How does an antibody grip a surface where exposed leucines and isoleucines lie among charged and polar side chains? It must cover the greasy groups without stranding the polar ones away from water. That is the problem posed by this horse immunoglobulin V-set domain-containing protein.

Target: MGRVQGDMYVLLLTFWNLHIAAQLTVESVPPNGIQGKDILLLVSNLPANRLGYVWYKGDRVEPKLQIVSYIINTSEITPGTVYSGREKIYADGSLLFQNATPGDTGYYTLQVIKRTLLTEVGTGQLHVYKPVSKPSI

Starting antibody Fv: VH: QVQLQESGPGLVKPSETLSLTCTVSGSSISRYFWHWVRQPPGKGLEGLGVIVFDDTVYYNSALMSRVTISKDNSKSQVSLKMSSLTAADTAVYYCARDELPPYADVWGQGTTVTVSS VL: DIQMTQSPSSLSASLGDRVTISCSASQGIRDYLNWYQQKPDGTVKLLIYYASSLQSGVPSRFSGSGSGTDYTLTISSLQPEDIATYYCQQFYMAIMTFGGGTKLEIK

Predicted structure:
Amino acid sequence: MGRVQGDMYVLLLTFWNLHIAAQLTVESVPPNGIQGKDILLLVSNLPANRLGYVWYKGDRVEPKLQIVSYIINTSEITPGTVYSGREKIYADGSLLFQNATPGDTGYYTLQVIKRTLLTEVGTGQLHVYKPVSKPSI
Amino acid sequence: QVQLQESGPGLVKPSETLSLTCTVSGSSISRYFWHWVRQPPGKGLEGLGVIVFDDTVYYNSALMSRVTISKDNSKSQVSLKMSSLTAADTAVYYCARDELPPYADVWGQGTTVTVSS
Amino acid sequence: DIQMTQSPSSLSASLGDRVTISCSASQGIRDYLNWYQQKPDGTVKLLIYYASSLQSGVPSRFSGSGSGTDYTLTISSLQPEDIATYYCQQFYMAIMTFGGGTKLEIK
């Protein structure tokens, strides 16, 4: 039975180290979006003690391409310079693109601001395709 | 265009309380961090503190007993109060907006405060 | 607290020279470092953010480099308007902490 307890201790230490080392991740759900449908940029591995979120268009933090920000303690949402009116941010930082267009295709970067004022950054890719016309429909 | 304007008394007496106001135009107050920074004559820049989204303030530890930073979103103002002034508090005082990621992207022009009898 | 050490404290160079200014942090700051220019009239502006990213409107002769504890601001070809004092500043911790400054003069 020491094997089970030893394995659990190793798993907890490995999980602890993986959790500490785990990076903020952003993934598209579904992985390939269709024009006119909603697509979610899903956020995982959020750091503890979060103060707020900022989303940017592109593969880096670029202040002039800010989409939207979210202040956790007040739930205040503020549109950024490139806000289109179709993005909705959730309390977990995830970003919904309503009625997606092929022009929404590209990289998107989330900045999570911690109460230490340090930030963590995650980048994801969104793909939006036009529907394929069906023959003889 | 974003503009920051510091205002307050130019001359104050020792032991009194300094009150400075940073008036912000062209920018939201609530979604940025706001810094106060000072520069004594002939010396470098010294951060005094930063106020963040939820009005939490992080102060320079050497000054935290004497400094209060606040903001008023409805007036587009960020304020600094500093008590128990001495001649060592003579400086140019700046406010600055913290563009995310944390860096001060817009600075006021500064206001000179002289502490003298 | 994080201490920022900047060198040199002052520097004279000729127009067209390549100028480098060093900044060292007392611990690793993971590129959370900015560079500011303060003109003789006291105006302060951001030059470089995040160690190496050029702020909008800043001439391309300015660049930042480094990692960990050691960072450098470079001016590739010194111009007359570059007379200023340059400050590095960490934002790894909540409060701004500045280097001591480098006063740049033109011979």

No experiment stands behind these structures or outcomes; all are computed. Residues are numbered sequentially along each chain.

## Variant 1

Q: What is the binding consequence of heavy-chain F53P with light-chain Y32W?

A: Enhanced predicted binding, making this the working design. Light-chain W32 keeps tyrosine's contact with target L118, and its larger ring adds packing and a hydrogen bond to T119. Heavy-chain P53 keeps target I71 but loses L51. The pose shifts, and neither substitution can claim the credit alone.

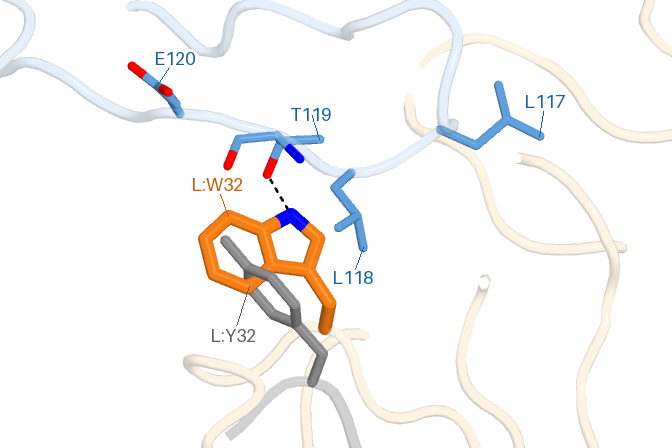
Light-chain Y32W near target L118 and T119, with the old side chain gray, the new orange and the target's residues blue. Each close-up shows one of several predicted models, with close polar atoms joined by dashes; the text counts only contacts that most of the models share.

## Variant 2

Q: Would heavy-chain R31Y, H35W and D54Q with light-chain A94L be an upgrade?

A: No, a steep predicted downgrade, with no reliable pose. Heavy-chain Q54 lacks the charge that paired with target R115, and light-chain L94 may crowd target T116 and L117, where alanine fitted.

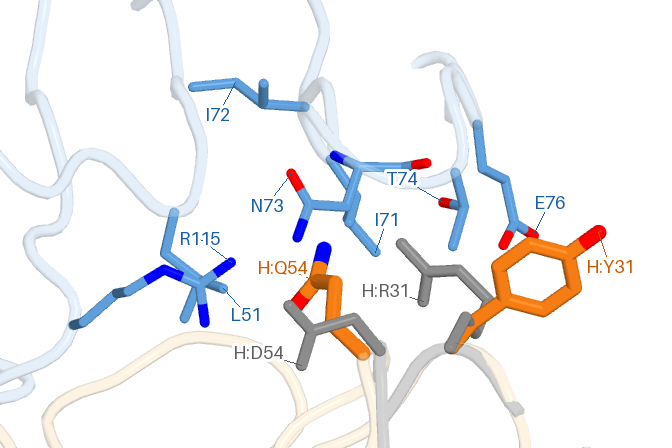
Heavy-chain R31Y and D54Q, overlaid on the earlier pose, near target N73, E76 and R115.

## Variant 3

Q: What do heavy-chain F33H, Y58M and Y103W with light-chain F91Y do to the interaction?

A: They loosen it greatly in the model, leaving the pose uncertain. Both phenylalanines lay against target L117, so more polar rings may suit that leucine poorly.

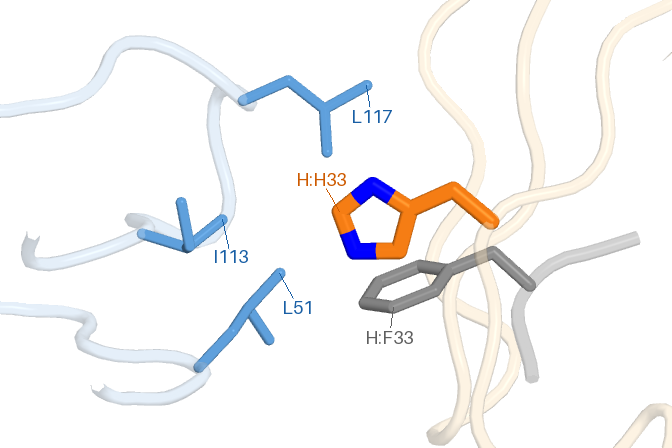
Heavy-chain F33H near target L51, I113 and L117.

## Variant 4

Q: Do heavy-chain Y58T and L100F affect binding?

A: They seem to: predicted binding weakens. Phenylalanine keeps leucine's contacts with target G52 and I113 and adds Y53, V54 and S69, while threonine, like tyrosine, only grazes target R115. But the pose shifts, and heavy-chain P102 and light-chain F91 leave target L117, perhaps outweighing the gains.

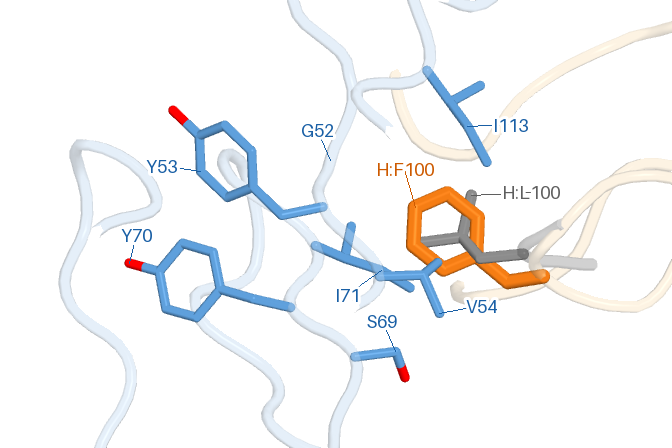
Heavy-chain L100F near target Y53, V54 and I113.

## Variant 5

Q: Does heavy-chain F33W with light-chain Y49L lose affinity?

A: Yes, much predicted affinity is lost, and no dependable pose emerges. Tryptophan may be too bulky for phenylalanine's place against target L51 and L117, while leucine removes a framework ring from target P63.

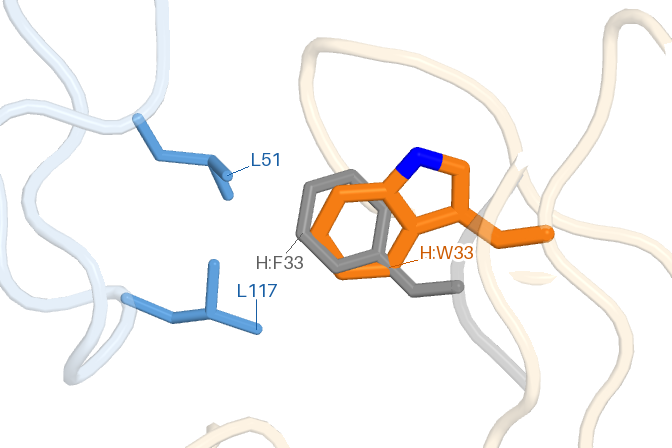
Heavy-chain F33W near target L51 and L117.

## Variant 6

Q: What follows for binding from heavy-chain Y58V and L100V with light-chain W32R and Y50R?

A: Sharply reduced predicted binding, without a settled pose. The arginines replace rings that covered target L118, T119 and V61, plausibly putting charge on largely nonpolar surface.

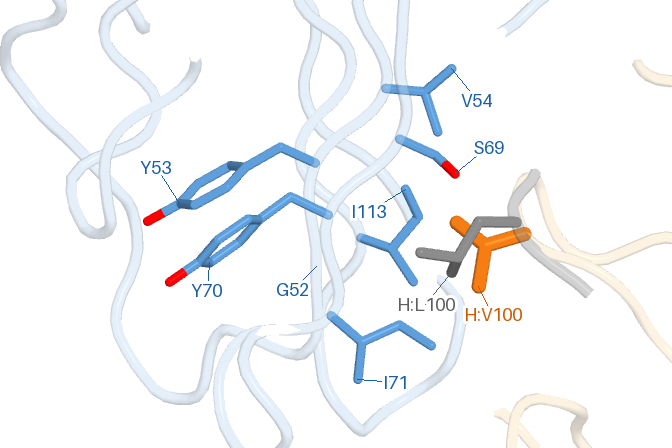
Heavy-chain L100V, overlaid on the earlier pose, near target G52 and I113.

## Variant 7

Q: Suppose we swap in light-chain A94S alone. Is that an upgrade?

A: No, a predicted downgrade. Serine keeps the backbone hydrogen bond to target T116 and adds one to the R115 backbone, but loses alanine's packing against L117. The new bond apparently does not repay that loss.

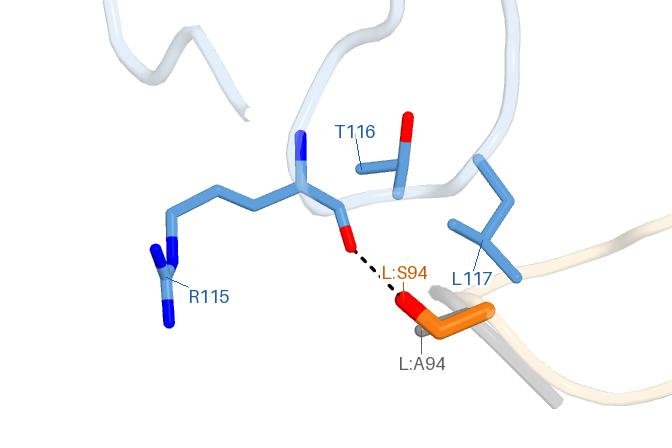
Light-chain A94S near target R115, T116 and L117.

## Variant 8

Q: What does heavy-chain P102N do to the interaction?

A: It tightens the modelled interaction greatly, and this becomes the working design. Proline touched target I113, L117 and T119, yet asparagine holds no lasting contact, so local contacts cannot explain the gain. Removing proline may let the loop resettle: the pose shifts, heavy-chain S30 hydrogen-bonds to target E76, and heavy-chain V52 meets target L51 and L117.

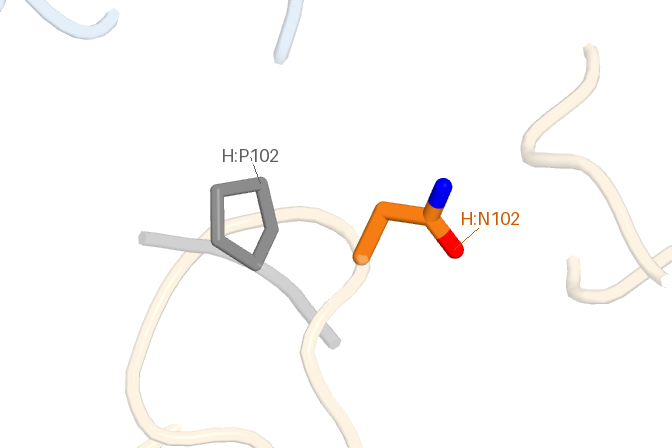
Heavy-chain P102N, with the old binder overlaid on the new pose and no target residue close enough to draw.

## Variant 9

Q: Do heavy-chain Y58H and P101T affect binding?

A: Apparently so: predicted binding weakens markedly. Histidine keeps tyrosine's hydrogen bond to the target R115 backbone but loses L117. Threonine gives up proline's packing against target I113 and T119. Either loss could matter.

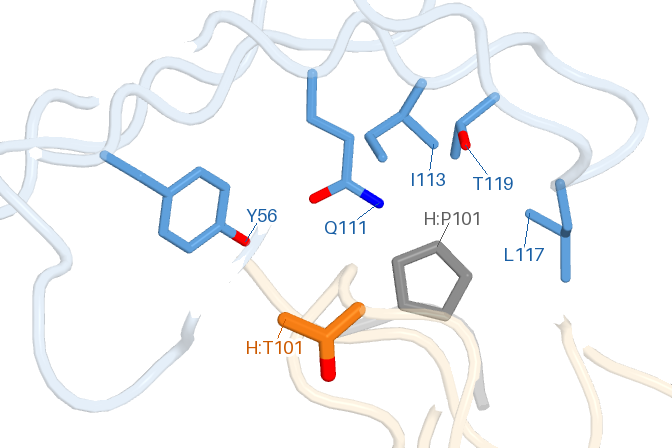
Heavy-chain P101T near target Q111, I113 and T119.

## Variant 10

Q: Do heavy-chain P53V and D98S cost affinity?

A: Yes, a great deal in the prediction, which gives no trustworthy pose. Proline rested on target I71, while aspartate had no stable target contact. Altered loop shape is possible, but the contacts cannot tell us.

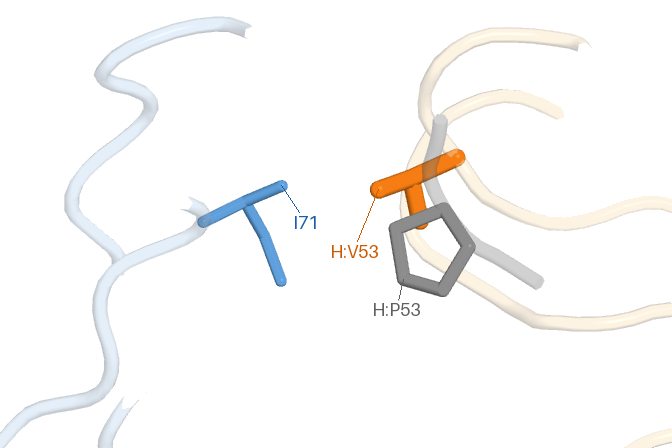
Heavy-chain P53V near target I71.

## Variant 11

Q: What is the consequence of heavy-chain S28R, V52P and Y58H with light-chain L54R?

A: Enhanced predicted binding, and all four enter the working design. Where serine made no lasting contact, heavy-chain R28 reaches target E76 with a salt bridge and T78 with a hydrogen bond. Heavy-chain P52 keeps target L117, while its neighbours take over L51. Heavy-chain H58 retains the target R115 backbone and L117, adding T116. Light-chain R54 merely brushes target K64. The salt bridge is a tempting explanation, but no variant isolates it.

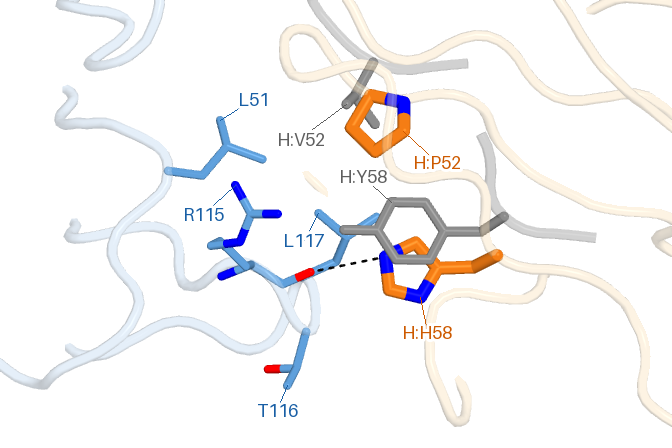
Heavy-chain Y58H and V52P near target L51, R115, T116 and L117.

## Variant 12

Q: Would heavy-chain P101T with light-chain F91H be an upgrade?

A: No, a computed downgrade. Threonine trades proline's contact with target I113 for L117, while histidine loses phenylalanine's hold on L117. Both add polarity beside a hydrophobic patch, probably a poor match.

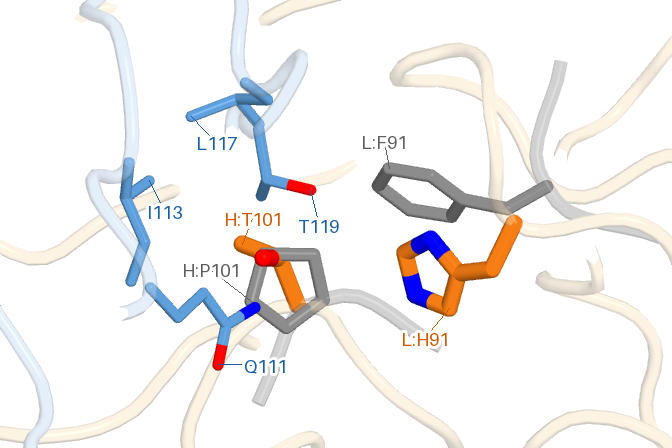
Heavy-chain P101T and light-chain F91H near target I113 and L117.

## Variant 13

Q: What does heavy-chain D54L do to the interaction?

A: It loosens the predicted interaction severely, leaving the pose unresolved. Aspartate touched target L51 and formed a salt bridge with R115. Leucine could offer packing but no charge, suggesting that the carboxylate matters.

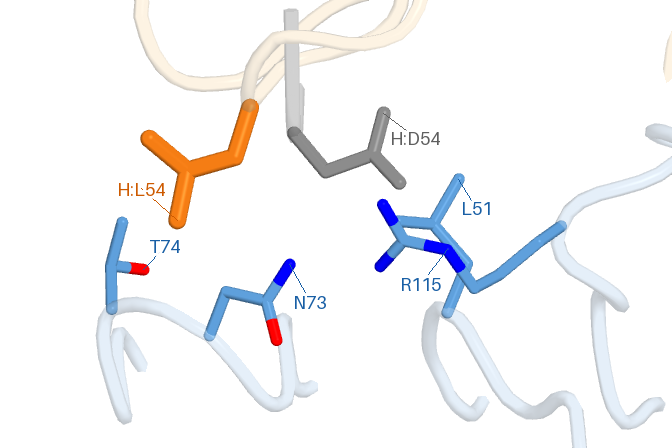
Heavy-chain D54L near target L51, N73 and R115.

## Variant 14

Q: Does heavy-chain P52T with light-chain R30S, Y49S and Y50I affect binding?

A: It seems to: modelled binding weakens greatly as the pose shifts. Light-chain S49 loses tyrosine's hydrogen bond to target E62 and most contact with P63, although light-chain I50 now reaches that proline. Heavy-chain T52 exchanges target L117 for L51. The blame cannot be apportioned.

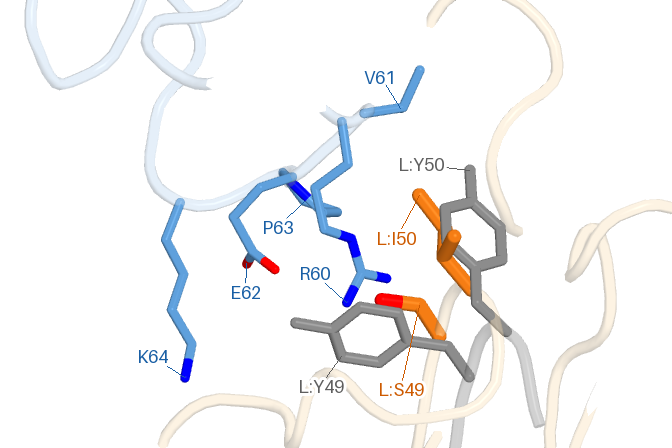
Light-chain Y50I and Y49S near target V61, E62 and P63.

## Variant 15

Q: Does the heavy-chain E99P variant lose affinity?

A: Yes, predicted affinity falls steeply. Glutamate's hydrogen bond to target Q66 disappears, and neighbouring heavy-chain L100 leaves target P63. Proline may both remove a polar anchor and distort the loop.

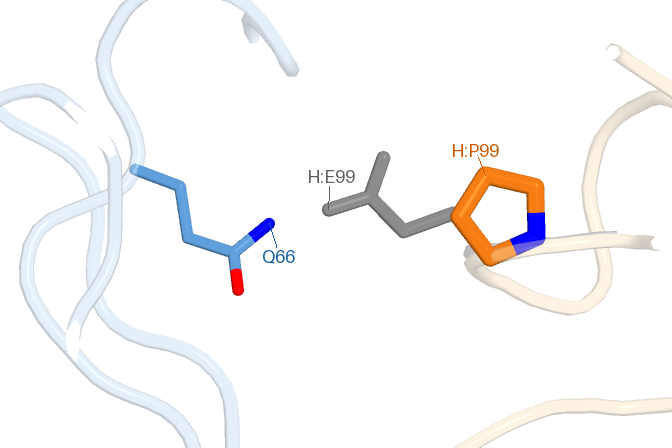
Heavy-chain E99P near target Q66.

## Variant 16

Q: What follows from heavy-chain S30N, P53D, E99D and P101I?

A: Greatly reduced predicted binding. Heavy-chain D53 gains a salt bridge to target R115, but heavy-chain N30 and D99 lose the hydrogen bonds to target E76 and Q66, and isoleucine meets target L117 instead of I113. Similar chemistry at a different length may not suffice.

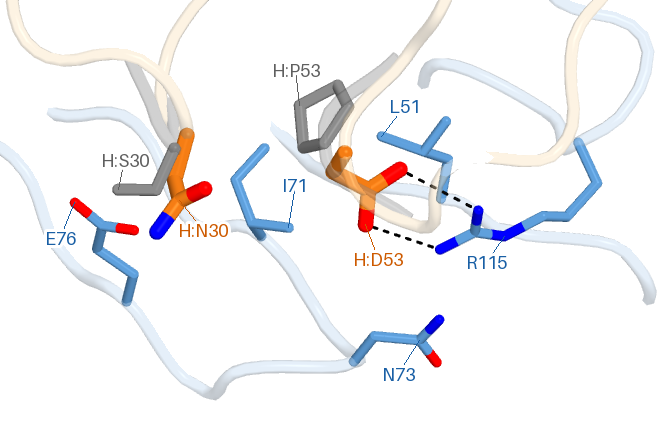
Heavy-chain P53D and S30N near target I71, E76 and R115.

## Variant 17

Q: Would heavy-chain F33L, D54N and L100R with light-chain R54V be an upgrade?

A: No, a large predicted downgrade, with no credible pose. The heavy chain loses its ring against target L51, I113 and L117 and its charge opposite R115, while arginine replaces the leucine against target V54, Y56 and P63. Any of these could contribute.

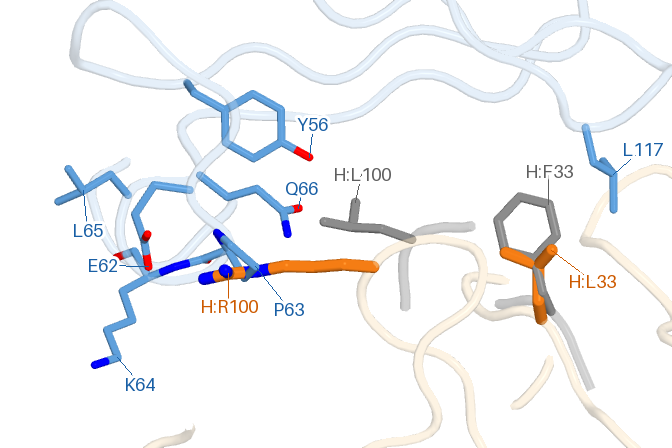
Heavy-chain L100R and F33L, overlaid on the earlier pose, near target Y56, P63 and L117.

## What this target wants

Variant 11 is the best design, predicted to bind far better than the start. It carries heavy-chain S28R, V52P, F53P, Y58H and P102N with light-chain Y32W and L54R.

Final design: VH: QVQLQESGPGLVKPSETLSLTCTVSGSRISRYFWHWVRQPPGKGLEGLGVIPPDDTVHYNSALMSRVTISKDNSKSQVSLKMSSLTAADTAVYYCARDELPNYADVWGQGTTVTVSS VL: DIQMTQSPSSLSASLGDRVTISCSASQGIRDWLNWYQQKPDGTVKLLIYYASSRQSGVPSRFSGSGSGTDYTLTISSLQPEDIATYYCQQFYMAIMTFGGGTKLEIK

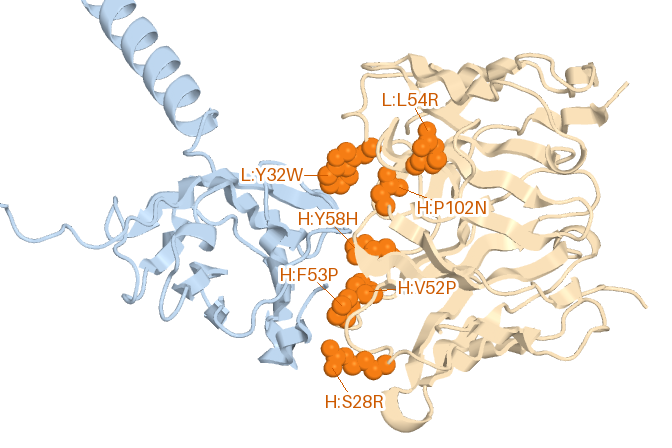
The final complex, with the target pale blue, the binder pale orange and side chains changed from the start as orange spheres.

The predictions favor a snug nonpolar cover over target L51, I113 and L117, supplied by heavy-chain F33, P52, P53 and P101 and light-chain F91 and A94. Beside it, heavy-chain L100 and light-chain Y49 meet target P63, and light-chain W32 meets target T119.

They also favor polar partners of suitable charge and reach: heavy-chain D54 for target R115, heavy-chain E99 for target Q66 and, less certainly, heavy-chain R28 and S30 for target E76. At heavy-chain 102, they strongly prefer asparagine to proline, even without a steady contact.

They disfavor removing either acid or putting serine at light-chain 94. Judging only from combined substitutions, they also disfavor extra bulk, polarity or charge against the hydrophobic patch.